Engineer: The target is dihydrofolate reductase from an unclassified Queuovirinae virus.

Target sequence: MARPTVKAIVGVGNQGQIGLGTGLPWRSPEDLQFFKRETMGAVCIAGWKTFHSLPTLAGRSVALDPTDVSPEEVVGVFNDRQEIYIIGGAKTYERYAHLIDVWIISRVNFDGMADTYFDYSLLNCAGGHVTKSCHWPPFKEGNEDAKEN

Starting binder: QPKIELNKKRREVILLFIDALKANGYKVKLEFYLLKNGVVLYSISYSRDGEDSEDEAEYIDLGKLSKKQKKRFKEAFKEFSKQ

Co-folded model of the target and the binder:
């Protein structure tokens, strides 16, 4: 069967911040609520560092990216799903970028310190489109959700 | 056998995190999938009765683990962050 639609979801600060140390640079209930709404009941692929540093992911199925197999093999475990989410961190977005069909970028109004920044070049990888953006000026939307070949 | 050692380290970290989840009142389901070259993918699902407001962040309190468990947890995740 066809593989699931692969969505990446990421909160990004005003200067591109996505991480500080082992966690997020900020505490943003608004971003967390949006994240929950998008991902509740879904399969989420997470890097091991991200998995243990985020708020609870109750109600979701969290698949821990093994990194020593291809992202295609990991996604293939979930071919019976309509969609799955890549929830970070930075290395995980990089690993899966060529398989990501939809980027969901949530802007967090944050100007503070970070040690990890979003690589906007990942949006130019094959198959990636910016379809929805919370709290950002609208991007030109890409193709429709990939539900057909 | 590098894959066996990595799988053991991954399993150890997962079990410690499950202990933390259970100490925080969560019911936990662990699934595994065998991939190529003997790699194991772990998938964790968890839930809790009477879940708090959806509008508020909740974090897993690792302080409910023993000092020994916290030390092992930090050491194991340190190794993963280098990969």

No binder here has been made or tested, so structures and outcomes alike are predictions.

In round one, is the binder predicted to bind worse with L41A and F73H?

Analyst: Yes, far worse, and no reliable pose emerges. The binder's strand residue Leu41 originally nestles against the target's Ala63, Pro66, Val74, Val77 and Phe78, while its helical Phe73 meets target His52. Alanine probably underfills that hydrophobic patch, though either substitution could be responsible.

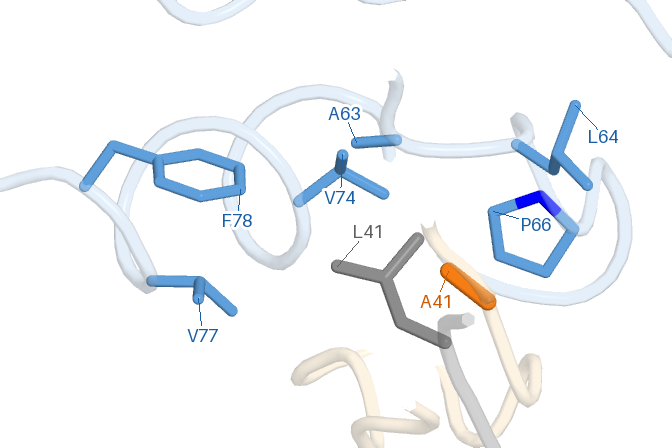
L41A overlaid on the earlier pose near target Pro66, Val77 and Phe78, with old side chains gray, new ones orange and target residues blue. Only one of the repeated predictions is pictured each time, with dashes for its possible hydrogen bonds; a bond that most other predictions lack is treated as absent in the text.

Engineer: Do F17Y, V40L, Y42S and E58S hurt or help?

Analyst: They hurt predicted binding badly, leaving the placement uncertain. Binder Phe17 ordinarily rests on target Phe51, where a hydroxyl might fit poorly. Binder Val40 only grazes the target, and Tyr42 and Glu58 bond through their backbones, so the cause is unclear.

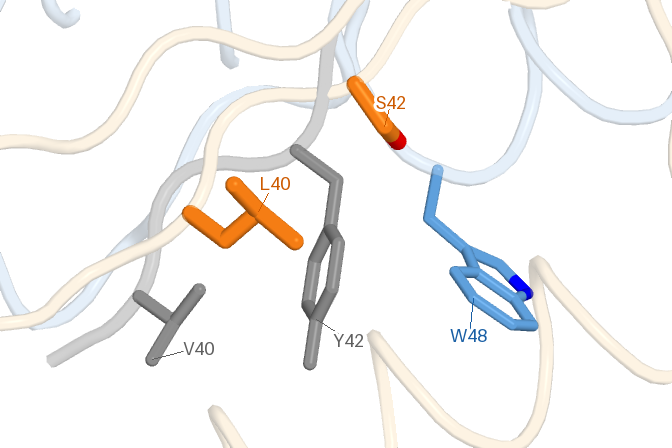
Y42S and V40L with target Trp48.

Engineer: How would you characterise A57V?

Analyst: Predicted binding is severely impaired, with no dependable pose. The binder's loop residue Ala57 only brushes target Leu32. Branched valine might distort the loop, but the contacts don't explain the loss.

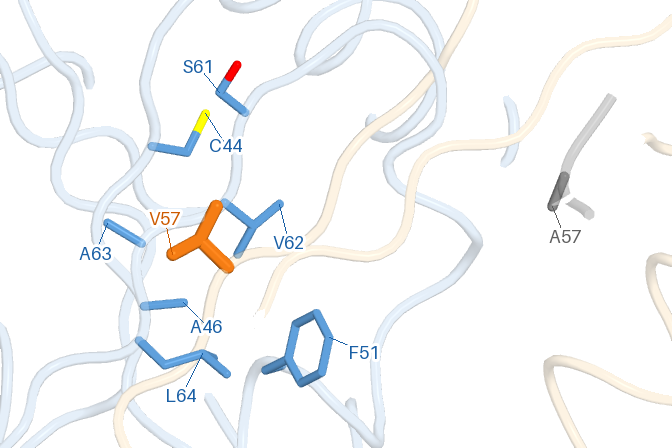
A57V overlaid on the earlier pose, with target Phe51, Ser61 and Val62.

Engineer: Do R10M, I14V, L35Q and S45A weaken or strengthen the association?

Analyst: They greatly weaken the predicted association, and the pose is unresolved. Arg10, on the binder's first helix, starts out salt-bridged to target Asp68, which methionine cannot reproduce. The others alter packing on target Trp48, Leu64 and Val69 and remove the hydroxyl that bonds to Ser61, so blame cannot be assigned.

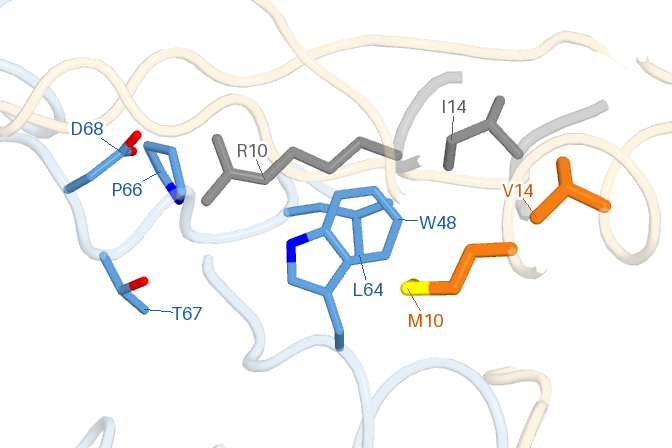
R10M and I14V overlaid on the earlier pose near target Trp48, Leu64 and Asp68.

Engineer: Is binding any worse with V39T and Y46P?

Analyst: No, it is predicted to be better, and both carry forward. On the binder's second strand, Thr39 keeps valine's packing and adds a hydrogen bond to target Asp68. Pro46 gives up tyrosine's hydrogen bond to target Leu57, but still packs there and keeps the backbone bond to Gly59. The added polar contact may help, though neither substitution appears alone.

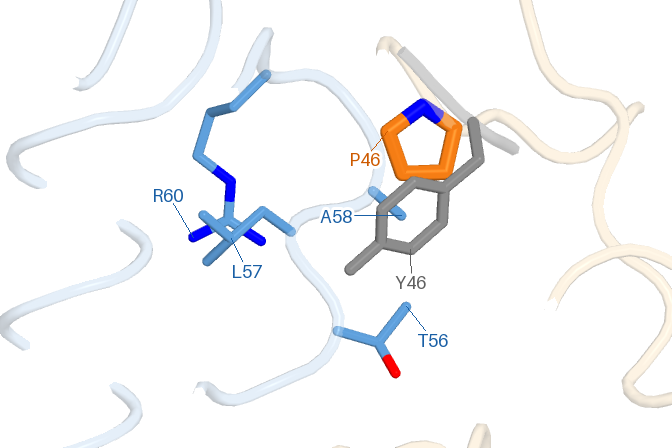
Y46P beside target Leu57 and Ala58.

Engineer: Do I14T, L41K, Y59F and F73Y help or hurt?

Analyst: They hurt greatly in the prediction, which finds no convincing pose. Binder Ile14 normally packs against target Trp48 and Leu64, and Leu41 against Pro66, Val77 and Phe78. Putting a hydroxyl and a charge on those oily surfaces is plausibly costlier than the two aromatic swaps.

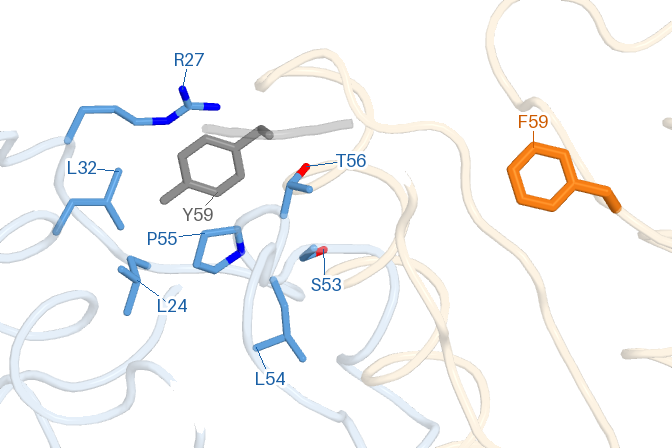
Y59F overlaid on the earlier pose near target Arg27, Leu32 and Pro55.

Engineer: What is the outcome of R10K, Y33I, L35D and F73M?

Analyst: Predicted binding is heavily impaired, without a credible placement. On the binder's first strand, Tyr33 covers target Val77 and Leu35 covers Val69, an unpromising neighbour for aspartate. The contacts of binder Arg10 with target Asp68 and Phe73 with His52 are also at stake.

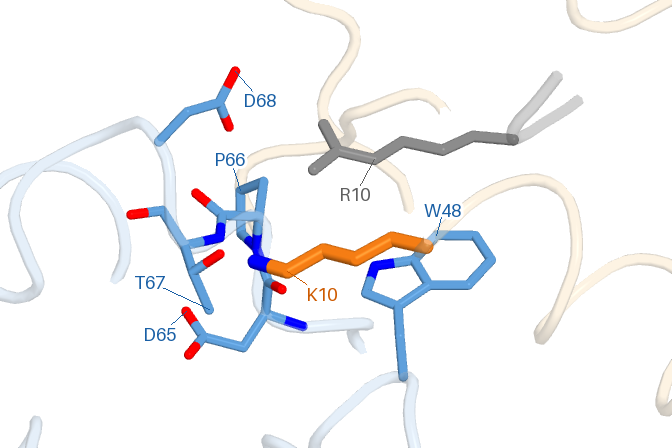
R10K overlaid on the earlier pose near target Trp48, Pro66 and Asp68.

Engineer: Do E58R, Y59I, F73Y and S81T strengthen or weaken the association?

Analyst: Neither, as modelled, so they are not kept. In the binder's loop, Arg58 loses the backbone bond to target Thr56, and Ile59 loses tyrosine's broad packing around Leu32 and Pro55. On its second helix, Tyr73 adds a hydrogen bond to target His52, and Thr81 packs against Trp48 and Lys49. Gains may offset losses.

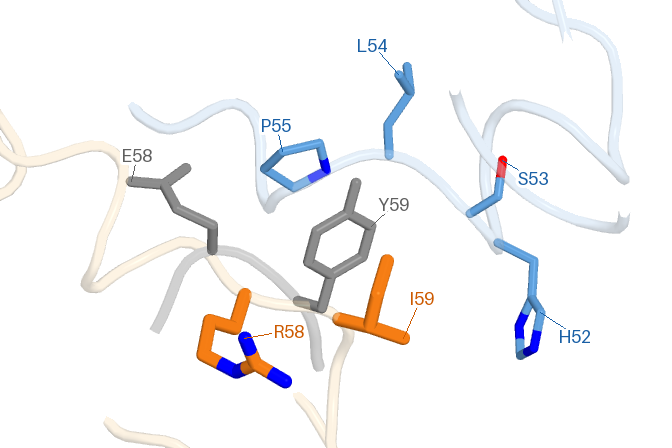
Y59I and E58R near target Leu54 and Pro55, with the old binder overlaid on the new pose.

Engineer: With L21A and S45E, is the binder worse than the best design so far?

Analyst: Yes, it is predicted to bind worse. Shortening binder Leu21 removes the first helix's contact with target Thr56. Glu45 lies against target Arg60 and Ser61, but loses serine's hydrogen bond to Ser61 and forms no salt bridge. Either loss could matter.

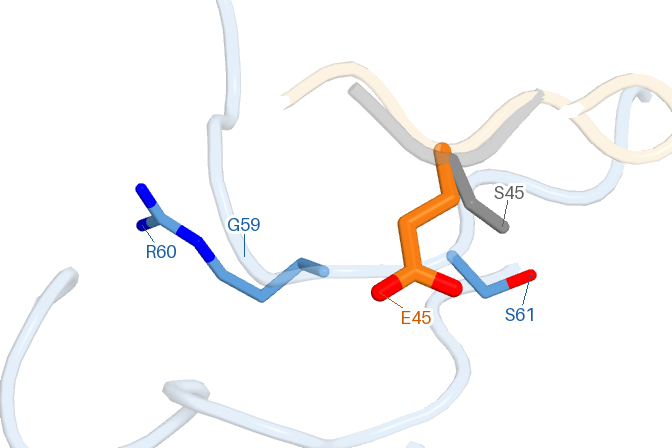
S45E beside target Arg60 and Ser61.

Engineer: Does I44T hurt or help?

Analyst: It sharply hurts predicted binding, and no trustworthy pose remains. Binder Ile44 pairs its backbone with target Val62, which threonine could also do, so that contact doesn't explain it. Isoleucine touches target Phe51 in several models, suggesting that this strand position needs a hydrophobic side chain.

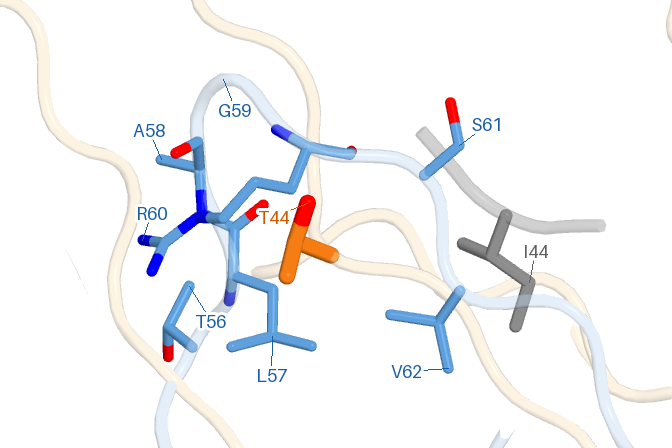
I44T overlaid on the earlier pose near target Ser61 and Val62.

Engineer: How does A57E come out?

Analyst: Predicted binding improves, and the substitution is kept. Where alanine has no steady contact, binder Glu57 reaches target Leu32, Lys36 and Pro55 and forms a salt bridge with Arg60. Length and negative charge appear to suit this basic site, and valine offers neither.

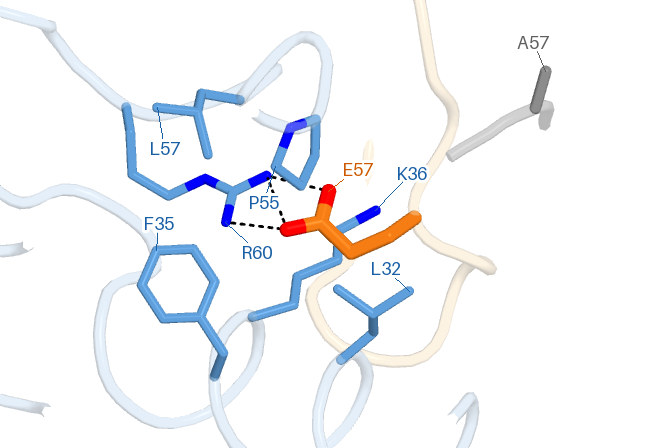
A57E among target Leu32, Lys36, Pro55 and Arg60, with the old binder overlaid on the new pose.

Engineer: Do R10K, S45R, Y59R and F77W weaken or strengthen the association?

Analyst: They weaken it in the prediction. Binder Lys10 loses arginine's bonds to target Asp68 and Pro66, and Arg45 loses the hydrogen bond to Ser61. Binder Arg59 trades packing for likely repulsion from target Arg27, while Trp77 keeps His52 but swaps Phe51 for Lys49. Several of these could contribute.

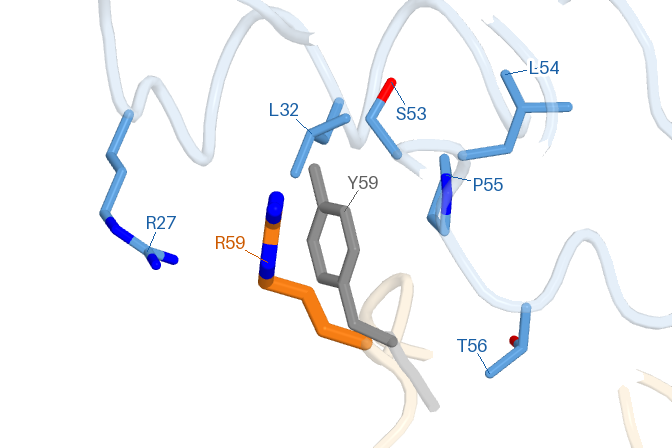
Y59R near target Arg27, Leu32 and Pro55.

Engineer: Is binding worse after S43V, D55S, F80V and S81I?

Analyst: No, it is predicted to be better, and all four carry forward. Binder Val43 packs against target Ala63 and Phe78, and Ile81 against Trp48 and Lys49, where the serines make little contact. Binder Ser55 adds hydrogen bonds to target Gln33 and Lys36, and Val80 still touches Trp48. Fuller hydrophobic packing is a plausible reason, but the credit belongs to the set.

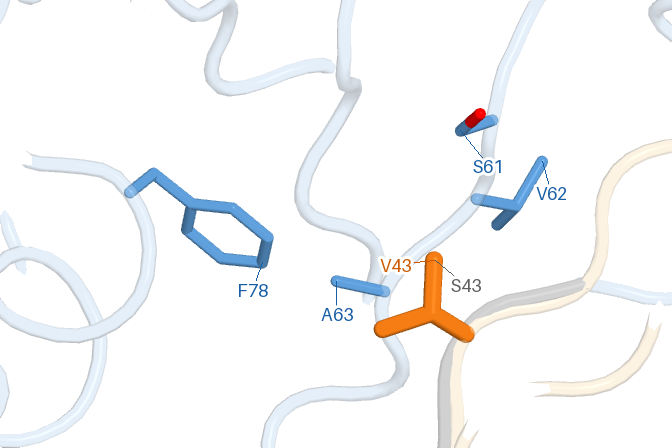
S43V beside target Ala63 and Phe78.

Engineer: Do E51Q, D52E, E57Q and F73Q help or hurt?

Analyst: They hurt predicted binding severely. Neutralising binder Glu51 and Glu57 removes salt bridges to target Lys36 and, for Glu57, Arg60. Binder Glu52 loses the backbone bond to Lys36, and Gln73 hardly reaches target His52. This fits a need for negative charge in the loop, without isolating it.

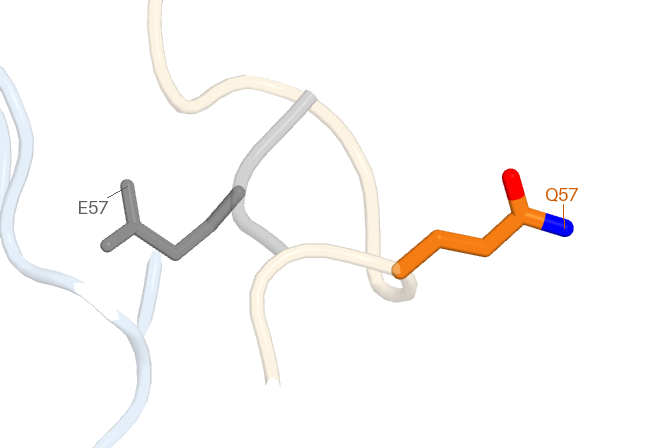
E57Q, with the old binder overlaid on the new pose and no target residue near enough to draw.

Engineer: How would you describe the effect of E54A?

Analyst: Predicted binding is essentially unchanged, so Glu54 stays. Alanine gives up this binder loop residue's salt bridge to target Arg37 and backbone bond to Gln33. Those contacts seem dispensable, perhaps because water competes for them.

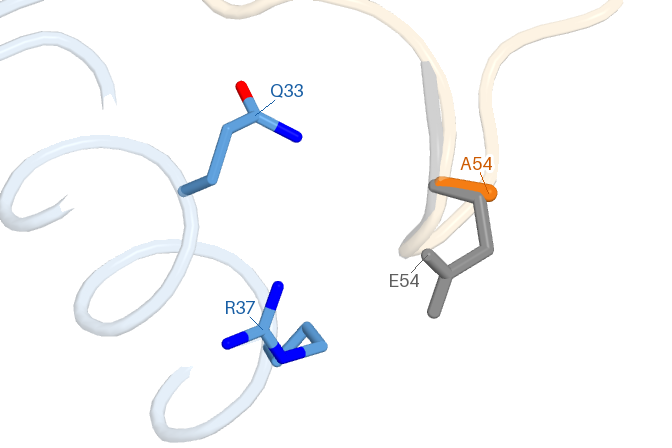
E54A beside target Gln33 and Arg37.

Engineer: Do I14V and F73Y strengthen or weaken the association?

Analyst: Neither, by prediction, and they are not adopted. Binder Val14 keeps target Trp48 but loses Leu64, while Tyr73 packs on His52 as phenylalanine does. Their tolerance here suggests that other substitutions drive the earlier failures that include them.

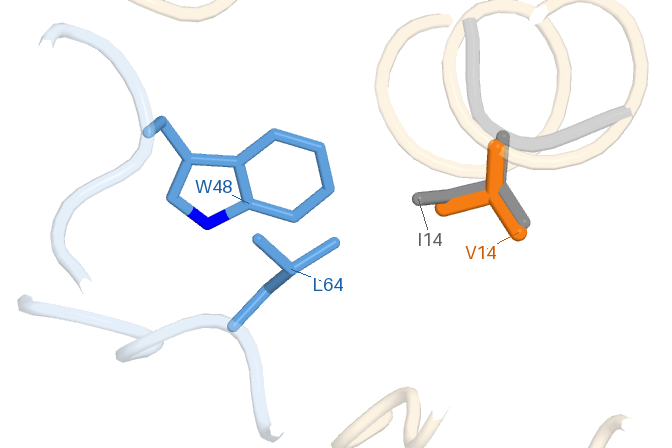
I14V beside target Trp48 and Leu64.

Engineer: Which design is best overall, and what does this target want?

Analyst: The best carries V39T, S43V, Y46P, D55S, A57E, F80V and S81I. It is predicted to bind far better than the start, with a confidently modelled interface.

Final binder: QPKIELNKKRREVILLFIDALKANGYKVKLEFYLLKNGTVLYVISPSRDGEDSESEEEYIDLGKLSKKQKKRFKEAFKEVIKQ

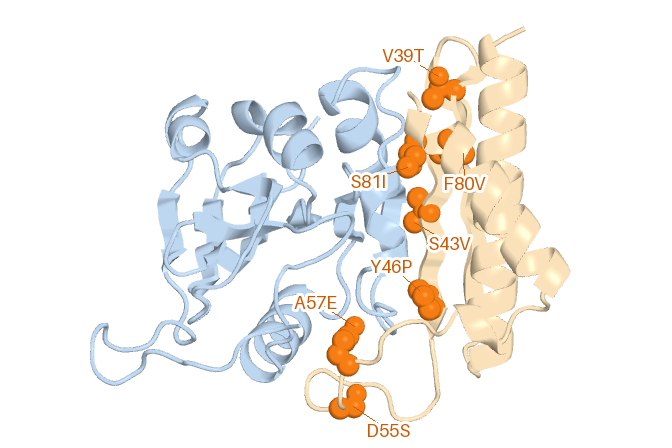
The final complex, with the target pale blue, the binder pale orange and side chains that differ from the start as orange spheres.

Analyst: The predictions favor a binder strand paired with the target's backbone at Val62 and Leu64, with hydrophobic side chains at binder positions 41, 43 and 44 and hydroxyls at 39 and 45. They favor nonpolar helix residues at 14, 80 and 81 around target Trp48, and aromatics at 17, 73 and 77 near His52. Binder Arg10 suits target Asp68, and an acidic loop, especially Glu57, suits Lys36 and Arg60.

The clearest things to avoid are threonine at binder position 44 and valine at 57. Evidence from combined substitutions also argues against shrinking or charging Leu41, replacing Arg10, neutralising Glu51 and Glu57, or placing positive charge beside target Arg27.